# Reshaping an antibody interface with a YopX domain protein

The target was YopX protein domain-containing protein: MCQIGDIIVVYRYKDGNKTLPTHSFVVLDDNNGQIQGIDFDFVGLVMSSFKDEEQKKRKLSYPGNFPITPDDQEIYDGDNGESGYIKAEQFYYFNKEKIPYKVIGKLDVEIFNLLIDFIQKLVSDGVIFRQITENL

The starting antibody Fv, numbered sequentially along each chain, was: VH: QVQLVQSGAEVKKPGASVKVSCKAFGYIFTKKRIHWVRQAPGQGLEWVGWISMKKDKTNYAQKFQGRVTMTRDTSISTAYMELSRLRSDDTAVYYCARSYNAISTSIIWGQGTMVTVSS VL: DIQMTQSPSSVSASVGDRVTIACRASESVAYMLNWYQQRPGKAPQLLIYALSFLQSGVPSRFSGSGSGTDFTLTINSLQPEDFATYYCQQTLSDPWTFGGGTKLEIK

Predicted starting complex, target first:
């Protein structure tokens, strides 16, 4: 059972008409709820690594991308990975019985709180959020 | 409370080396990078580099390559910066600083170490 | 390296005034901009991170704004403790680079 702040690996997931390979997600909300009349169990934000410095500059020019480093997380069974970012304006809604996932770590609590503050700022700035429900 | 405590002031001659220490309190030392920044008298701030506590990695500003070495001793939660072949324009207050994440929240600075290089 | 240019280099103001300080980057730093306060003989202290977020314990009279290459620190209703030097800093890429500073003096 995943909890708020957990880092999970989702092995296959959908975004629009695409099925995407394994990615890490941070669990934003672990409270059950409904979206568009469909039940969901938790909400995740997808994580990506920076390929190089040029990509880092480009990716962080988007207002919804929240940077992270290996120091911002604890991965239970391995190293803490590479620097990357969280797509904080793209909410993935999951059903735990339909999506295979594994908890692999957790975001530092202070970093998670900053991520929440960052999301609240995006809302107040009028950023349009994507709601991805294709995995329900 | 998070605190960085640095070693005392140093007076050096040109050509010598100086090693400044930065002892950390109140957080897990191995989880965060330490940055070094200097400030010449009456001047602004200049980044020297960082050292990663988890990985055996450093990154130095180009102007200090070959003259600066950053190390750490995790058993006593202490970071070090050594600057060699000192010149008079290396006279500055040297600060260590801890950054919490890539967006540089919760930056905590040491009190500074004055290094004076004079003949 | 990304160059940071601050203006003005100094400003005289009175308690209660509103002051703005400008910072310009030589290339986009997105939102990756911090503001620091430094009192004489003391280490810099973080005021604002990531463009507009106040560091814990910083009074709400401080605010940051801007985007990309042009940034502003605003201090509303100056207090006696606000007379200090202020620096902007980009954190997007190494090396970290700082503006030249703005000294805020009592009139």
């Amino acid at each position: 059972m995943c909890q708020i702040g957990d880092i999970i690996v989702v092995y296959r997931y959908k975004d629009g008409n695409k099925t995407l390979p394994t990615h890490s997600f941070v669990v934003l909300d672990d409270n059950n709820g409904q979206i568009q009349g469909i039940d969901f169990d938790f909400v995740g934000l997808v994580m990506s690594s920076f390929k190089d410095e040029e990509q880092k500059k480009r990716k962080l020019s988007y207002p919804g991308n929240f940077p992270i480093t290996p120091d911002d997380q604890e991965i239970y069974d391995g190293d803490n990975g590479e620097s990357g970012y969280i797509k904080a304006e793209q909410f993935y809604y999951f059903n735990k019985e339909k999506i295979p996932y594994k908890v692999i770590g957790k975001l530092d609590v202070e970093i998670f709180n900053l991520l929440i503050d960052f999301i609240q700022k995006l809302v107040s700035d009028g950023v349009i959020f994507r709601q991805i429900t294709e995995n329900l | 409370q998070v605190q960085l405590v640095q070693s005392g002031a140093e007076v050096k001659k040109p050509g010598a080396s100086v090693k400044v220490s930065c002892k950390a309190f109140g957080y897990i030392f191995t989880k965060k990078r330490i940055h070094w920044v200097r400030q010449a008298p009456g001047q602004g701030l200049e980044w020297v580099g960082w050292i990663s506590m988890k990985k055996d990695k450093t990154n130095y500003a180009q102007k200090f390559q070959g003259r600066v070495t950053m190390t750490r001793d995790t058993s006593i939660s202490t970071a070090y910066m050594e600057l060699s072949r000192l010149r008079s324009d290396d006279t500055a207050v040297y600060y260590c600083a801890r950054s919490y994440n890539a967006i540089s929240t919760s930056i905590i600075w040491g009190q500074g170490t004055m290094v004076t290089v004079s003949s | 390296d990304i160059q940071m240019t601050q203006s003005p280099s100094s400003v005289s103001a009175s308690v209660g005034d509103r002051v703005t300080i400008a910072c310009r980057a030589s290339e986009s730093v997105a939102y990756m901009l911090n503001w620091y306060q430094q009192r004489p003989g003391k280490a810099p202290q973080l005021l604002i991170y990531a463009l507009s977020f106040l560091q814990s314990g910083v009074p709400s009279r401080f605010s940051g704004s801007g985007s990309g290459t042009d940034f502003t620190l605003t201090i509303n209703s100056l207090q006696p403790e606000d007379f200090a030097t202020y620096y902007c800093q980009q954190t997007l890429s190494d090396p970290w680079t700082f503006g030249g500073g703005t000294k805020l003096e009592i009139k």

All structures and binding effects described here were predicted by computation rather than measured.

## CDR-L2 and target Lys121

The first mutant, VL p.Ser52Asp in CDR-L2, scored below the starting design, which remained the incumbent, or best design so far. The serine had only grazed target Lys121. Aspartate might have paired with that lysine, but the mutant had no reliable modelled pose to show such a salt bridge.

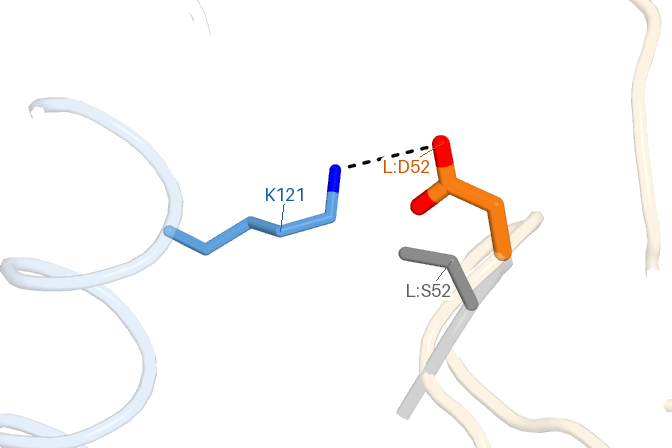
VL p.Ser52Asp beside target Lys121, with the old side chain gray, the new one orange and target residues blue. Only one of the repeated predictions is pictured each time, with dashes for its possible hydrogen bonds; a bond that most other predictions lack is treated as absent in the text.

VL p.Ser52Tyr was also a poorer predicted binder. Tyrosine kept a hydroxyl near target Lys121 but carried it on a large ring, and the binding pose was again uncertain. Together, these replacements suggested that the position suited a small, neutral side chain.

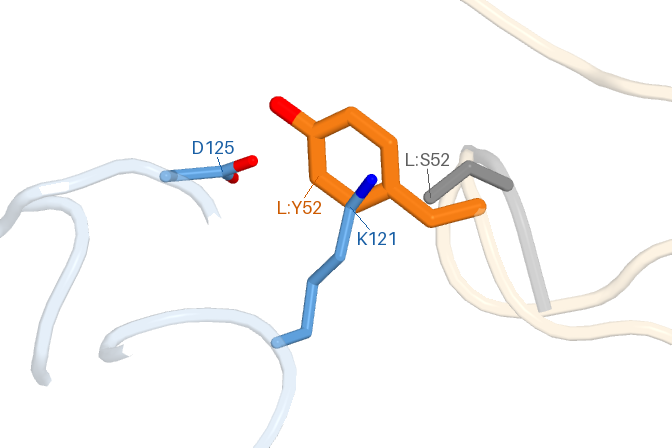
VL p.Ser52Tyr with target Lys121 and Asp125.

## The CDR3 loops and their neighbours

With VH p.Asn101Lys in CDR-H3, the antibody was predicted to bind more weakly. The asparagine had rested against Ile111 in a target helix. A long, charged side chain may have been a poor match for that nonpolar surface, although the lysine could not be placed with confidence.

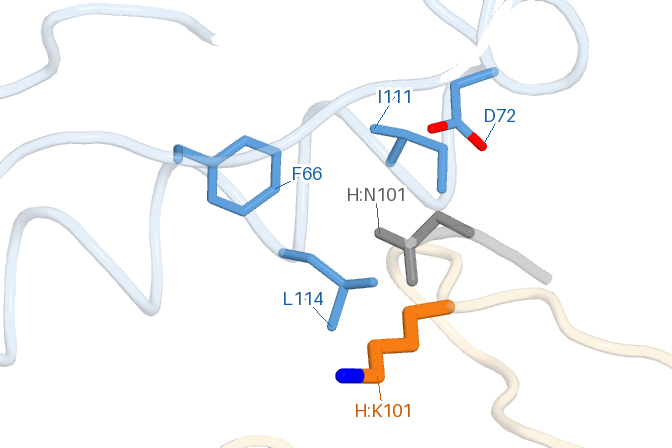
VH p.Asn101Lys, laid onto the earlier design's pose, with target Phe66, Asp72, Ile111 and Leu114.

VL p.Leu92Asn in CDR-L3 was expected to reduce affinity. The leucine had lain against target Lys57 and Leu60 and made a backbone hydrogen bond to target Lys56. No dependable pose emerged, but a polar amide was plausibly a poor substitute for that hydrophobic packing.

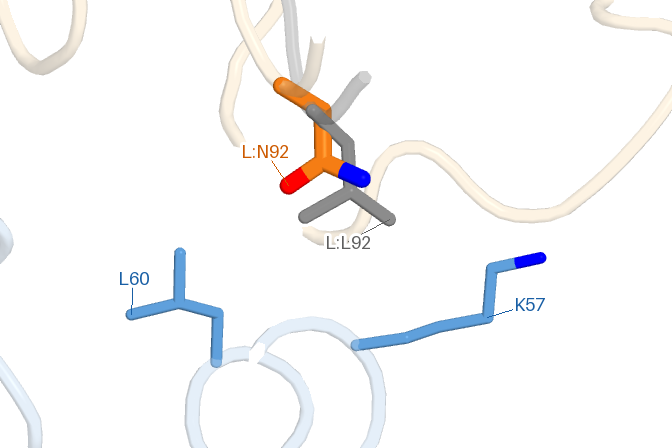
VL p.Leu92Asn with target Lys57 and Leu60.

The next mutant combined VH p.Lys31Tyr in CDR-H1, VL p.Ala30Tyr in CDR-L1 and VL p.Phe53Asp in CDR-L2, and it scored below the incumbent. VH Lys31 had brushed target Asp71 and Glu74, and VL Ala30 had skimmed target Leu60 and Ser61. VL Phe53 had packed against target Asp117, Phe118 and Lys121, so exchanging its ring for a negative charge near another acid may have been costly. With simultaneous changes and an unresolved pose, however, no single replacement could be blamed.

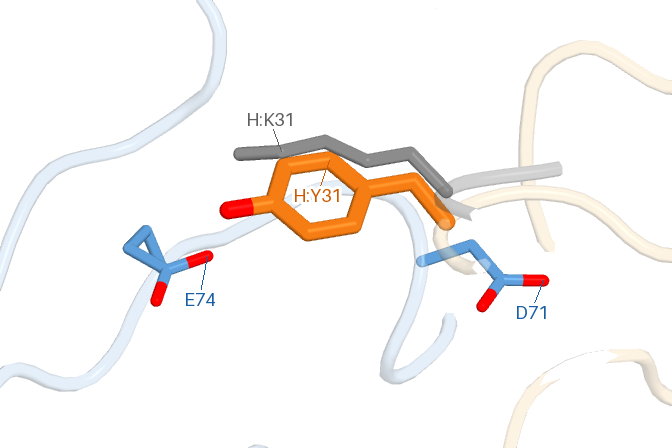
VH p.Lys31Tyr, laid onto the earlier design's pose, with target Asp71 and Glu74.

VL p.Met32Tyr in CDR-L1 gave a poorer predicted binder. The flexible methionine had fitted against target Pro67, where a rigid ring perhaps lacked room. The modelled complex was too uncertain to confirm this.

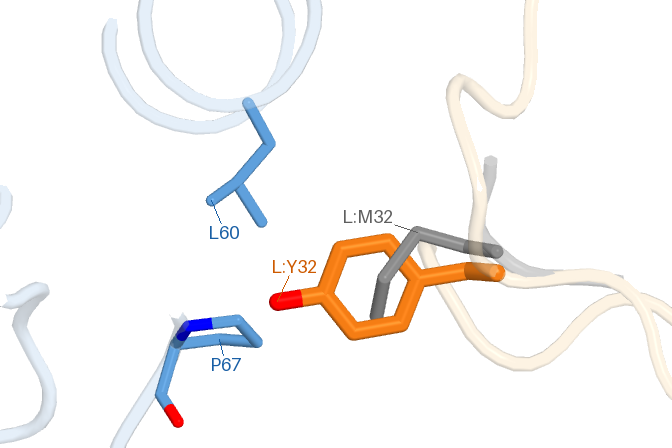
VL p.Met32Tyr, laid onto the earlier design's pose, with target Leu60 and Pro67.

A mutant carrying VH p.Lys54Asn in CDR-H2 with VH p.Tyr100Arg and VH p.Asn101Tyr in CDR-H3 was predicted to bind more weakly. VH Lys54 had made only glancing contact with target Pro70, Asp71, Gln73, Glu74 and Asn80. VH Tyr100 had leaned on target Glu110 and Ile111, and VH Asn101 on the same isoleucine. The changes removed a positive charge near acidic residues and reshaped CDR-H3, but their effects could not be separated, and no trustworthy pose was obtained.

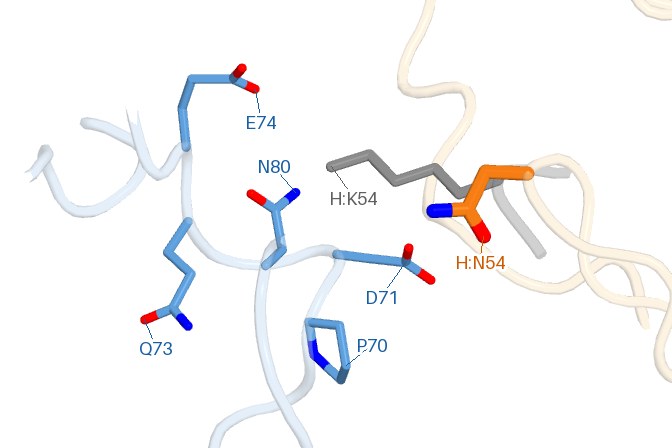
VH p.Lys54Asn, laid onto the earlier design's pose, with target Pro70, Asp71, Gln73, Glu74 and Asn80.

VH p.Ile103Met in CDR-H3 was predicted to bind more tightly and became the incumbent. Methionine preserved the contacts with target Phe66 and Pro67 and also reached target Leu114. Its longer, unbranched side chain apparently let it span the hydrophobic surface between a target strand and helix.

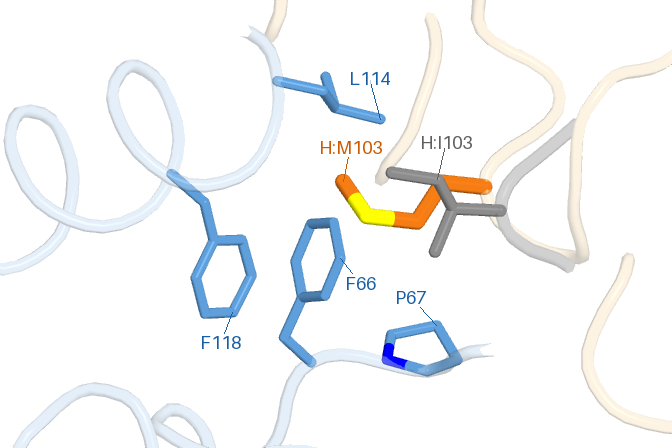
VH p.Ile103Met with target Phe66, Pro67, Leu114 and Phe118.

## Around target Asp71, Glu110 and Asp117

VH p.Arg33Asn in CDR-H1 scored below the new incumbent. Arginine had formed a salt bridge with target Asp71, which the shorter, neutral asparagine hardly reached. Hydrogen bonds from VH Ser52 to target Asp71 and from VH Lys54 to the backbone of target Gln73 also disappeared, suggesting that the charge pair helped seat the neighbouring loop.

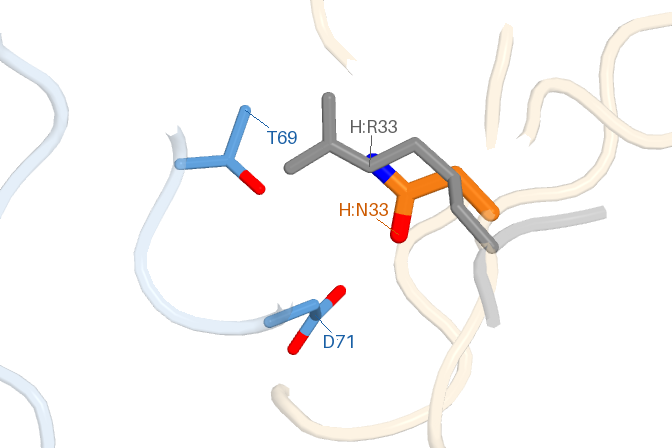
VH p.Arg33Asn with target Thr69 and Asp71.

VH p.Tyr100Val in CDR-H3, together with VL p.Leu92Ile and VL p.Trp96Ser in CDR-L3, was expected to enhance affinity, and all three were carried forward. In the incumbent, VH Tyr100 had packed against target Ile111, whereas valine met target Glu110 and Leu114. VL Ile92 kept the leucine's packing and backbone hydrogen bond, and neither residue at VL position 96 touched the target consistently.

Elsewhere, VH Lys32 and VH Arg98 gained salt bridges with target Glu110, and VH Arg33 gained packing against target Asp71, while VH Thr105 lost contact with target Leu114. Removing bulky rings may have let the loops settle closer to the acidic residues, but the credit belonged to the combination.

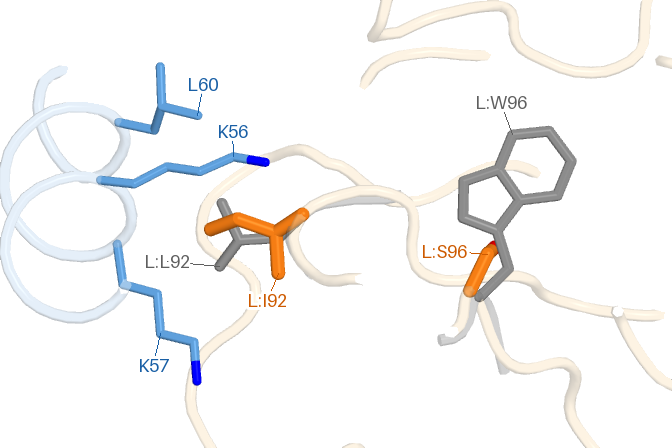
VL p.Leu92Ile and VL p.Trp96Ser with target Lys56, Lys57 and Leu60.

VL p.Phe53Met in CDR-L2 produced a better predicted binder and was kept. In the incumbent, the ring had contacted target Phe118 and Lys121; methionine covered these and target Asp117 too. VH Asn101 and VH Met103 also picked up contacts with target Leu114 that the incumbent lacked. A flexible hydrophobic chain probably followed the helix surface more easily than a flat ring.

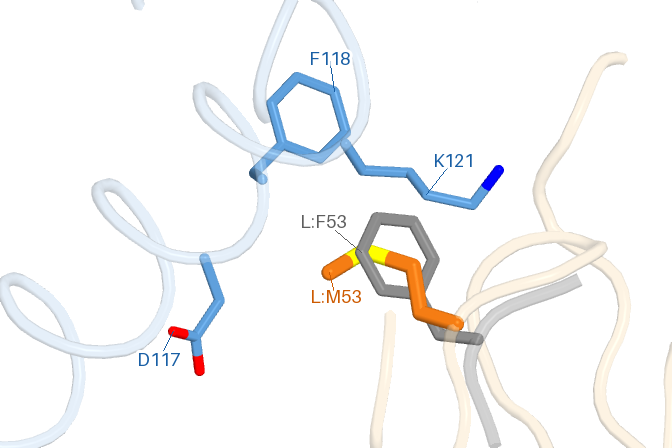
VL p.Phe53Met with target Asp117, Phe118 and Lys121.

VH p.Arg33Asn, tried again on this incumbent, was expected to reduce affinity. Arginine had packed against target Thr69 and formed a salt bridge with target Asp71, while asparagine offered only a hydrogen bond to the aspartate. Target Leu114 gained contact with VH Val100 but lost VH Asn101 and VH Met103. In both backgrounds, a neutral amide seemed unable to replace arginine's reach and charge.

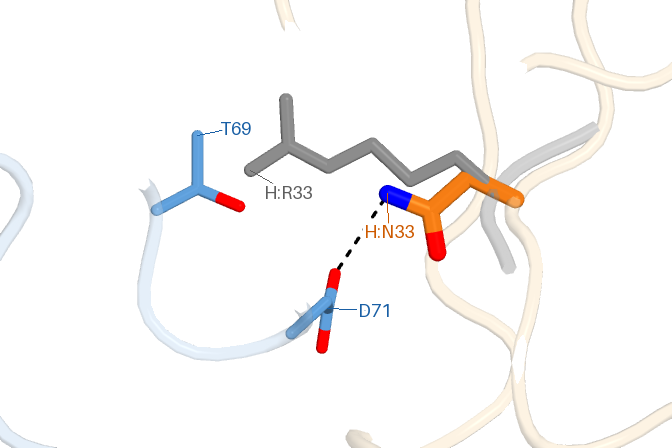
VH p.Arg33Asn beside target Thr69 and Asp71.

## CDR-L1 and target Lys57 to Ser61

VL p.Glu27Trp in CDR-L1 scored far below the incumbent. Tryptophan lay against target Lys57 but could not reproduce the glutamate's salt bridge with it. Across the interface, VH Lys54 lost its packing against target Asp71 and its hydrogen bond to that residue's backbone, and VH Val100 parted from target Glu110. The salt bridge may therefore have helped orient the whole Fv.

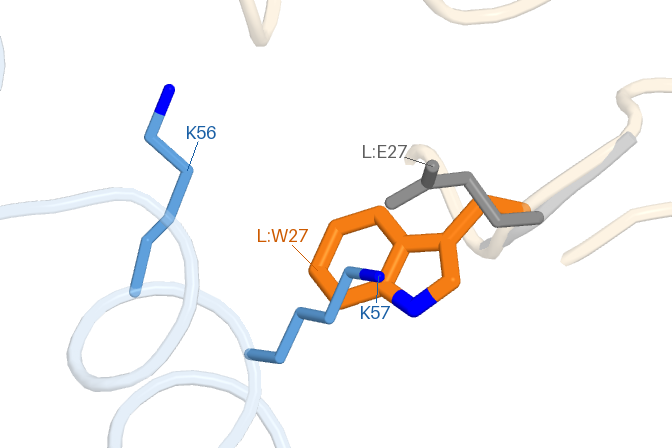
VL p.Glu27Trp, with the old binder laid onto the new pose, beside target Lys56 and Lys57.

VL p.Ala30Gly left predicted binding about the same and was not adopted. Glycine, like alanine, only skimmed target Leu60 and Ser61, so the methyl group appeared to contribute little. Neighbouring VL Tyr31 gained contacts with target Leu60, Tyr62 and Pro63, while VH Arg33 lost target Thr69, a rearrangement with no clear net benefit.

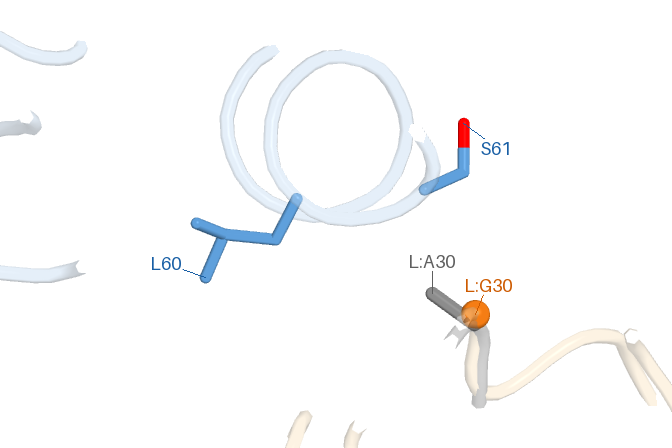
VL p.Ala30Gly with target Leu60 and Ser61.

## The target helix from Leu114 to Lys121

With VL p.Met53Ile, the antibody was predicted to bind more weakly. Isoleucine still touched target Phe118 and Lys121 but missed target Asp117. VH Val100 gained contact with target Leu114 as VH Met103 lost it, and VH Arg33 no longer met target Thr69. Hydrophobicity alone seemed insufficient here, since both phenylalanine and branched isoleucine scored below methionine.

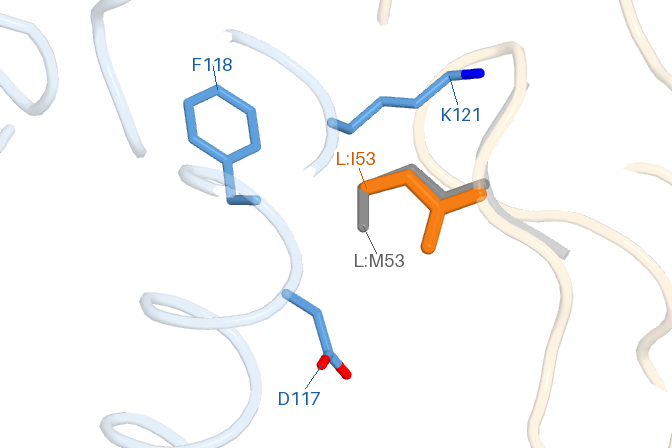
VL p.Met53Ile with target Asp117, Phe118 and Lys121.

VH p.Ser104Ile in CDR-H3 scored above the incumbent and took its place. Serine had made no lasting contact with the target, whereas isoleucine packed against target Leu114. The replacement most likely helped by extending the hydrophobic patch beside VH Met103.

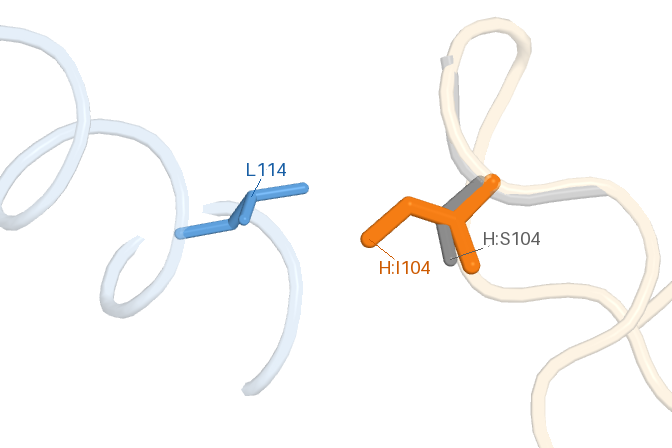
VH p.Ser104Ile with target Leu114.

## The interface as a whole

That mutant was the best overall, a far better predicted binder than the start, with a confidently modelled interface. It carried p.Tyr100Val, p.Ile103Met and p.Ser104Ile in VH, and p.Phe53Met, p.Leu92Ile and p.Trp96Ser in VL.

Its sequence was: VH: QVQLVQSGAEVKKPGASVKVSCKAFGYIFTKKRIHWVRQAPGQGLEWVGWISMKKDKTNYAQKFQGRVTMTRDTSISTAYMELSRLRSDDTAVYYCARSVNAMITSIIWGQGTMVTVSS VL: DIQMTQSPSSVSASVGDRVTIACRASESVAYMLNWYQQRPGKAPQLLIYALSMLQSGVPSRFSGSGSGTDFTLTINSLQPEDFATYYCQQTISDPSTFGGGTKLEIK

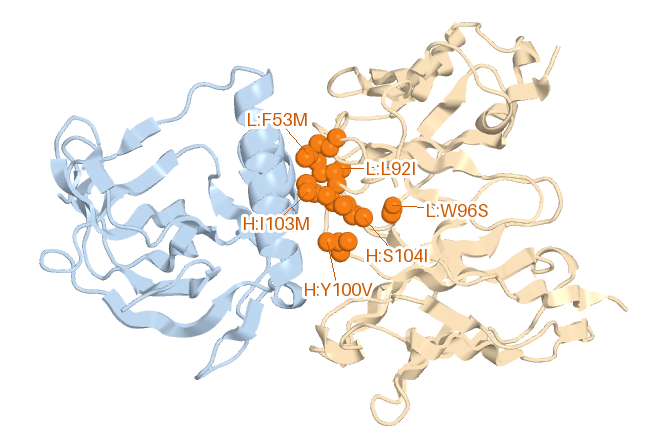
The whole final complex, with the target pale blue, the binder pale orange and side chains that differ from the start as orange spheres.

The predictions favored hydrophobic coverage of target Phe66, Pro67, Leu114 and Phe118, with flexible methionines at VH 103 and VL 53 and isoleucine at VH 104. They also favored an aliphatic residue at VL 92, against target Lys57 and Leu60. VH Val100, VL Ile92 and VL Ser96 were supported as improvements only as a set.

Around that core, the predictions favored complementary charges, above all VL Glu27 against target Lys57 and VH Arg33 against target Asp71. The final model also paired VH Lys31 and Lys32 with target Asp108, and VH Lys32 and Arg98 with target Glu110, though these were not tested individually. A small serine suited VL 52, where it ultimately formed a hydrogen bond with target Lys121.

The changes to avoid, according to the predictions, were giving up the salt bridges at VL 27 or VH 33, putting a polar amide at VL 92, and introducing lysine at VH 101, tyrosine at VL 32, or aspartate or tyrosine at VL 52.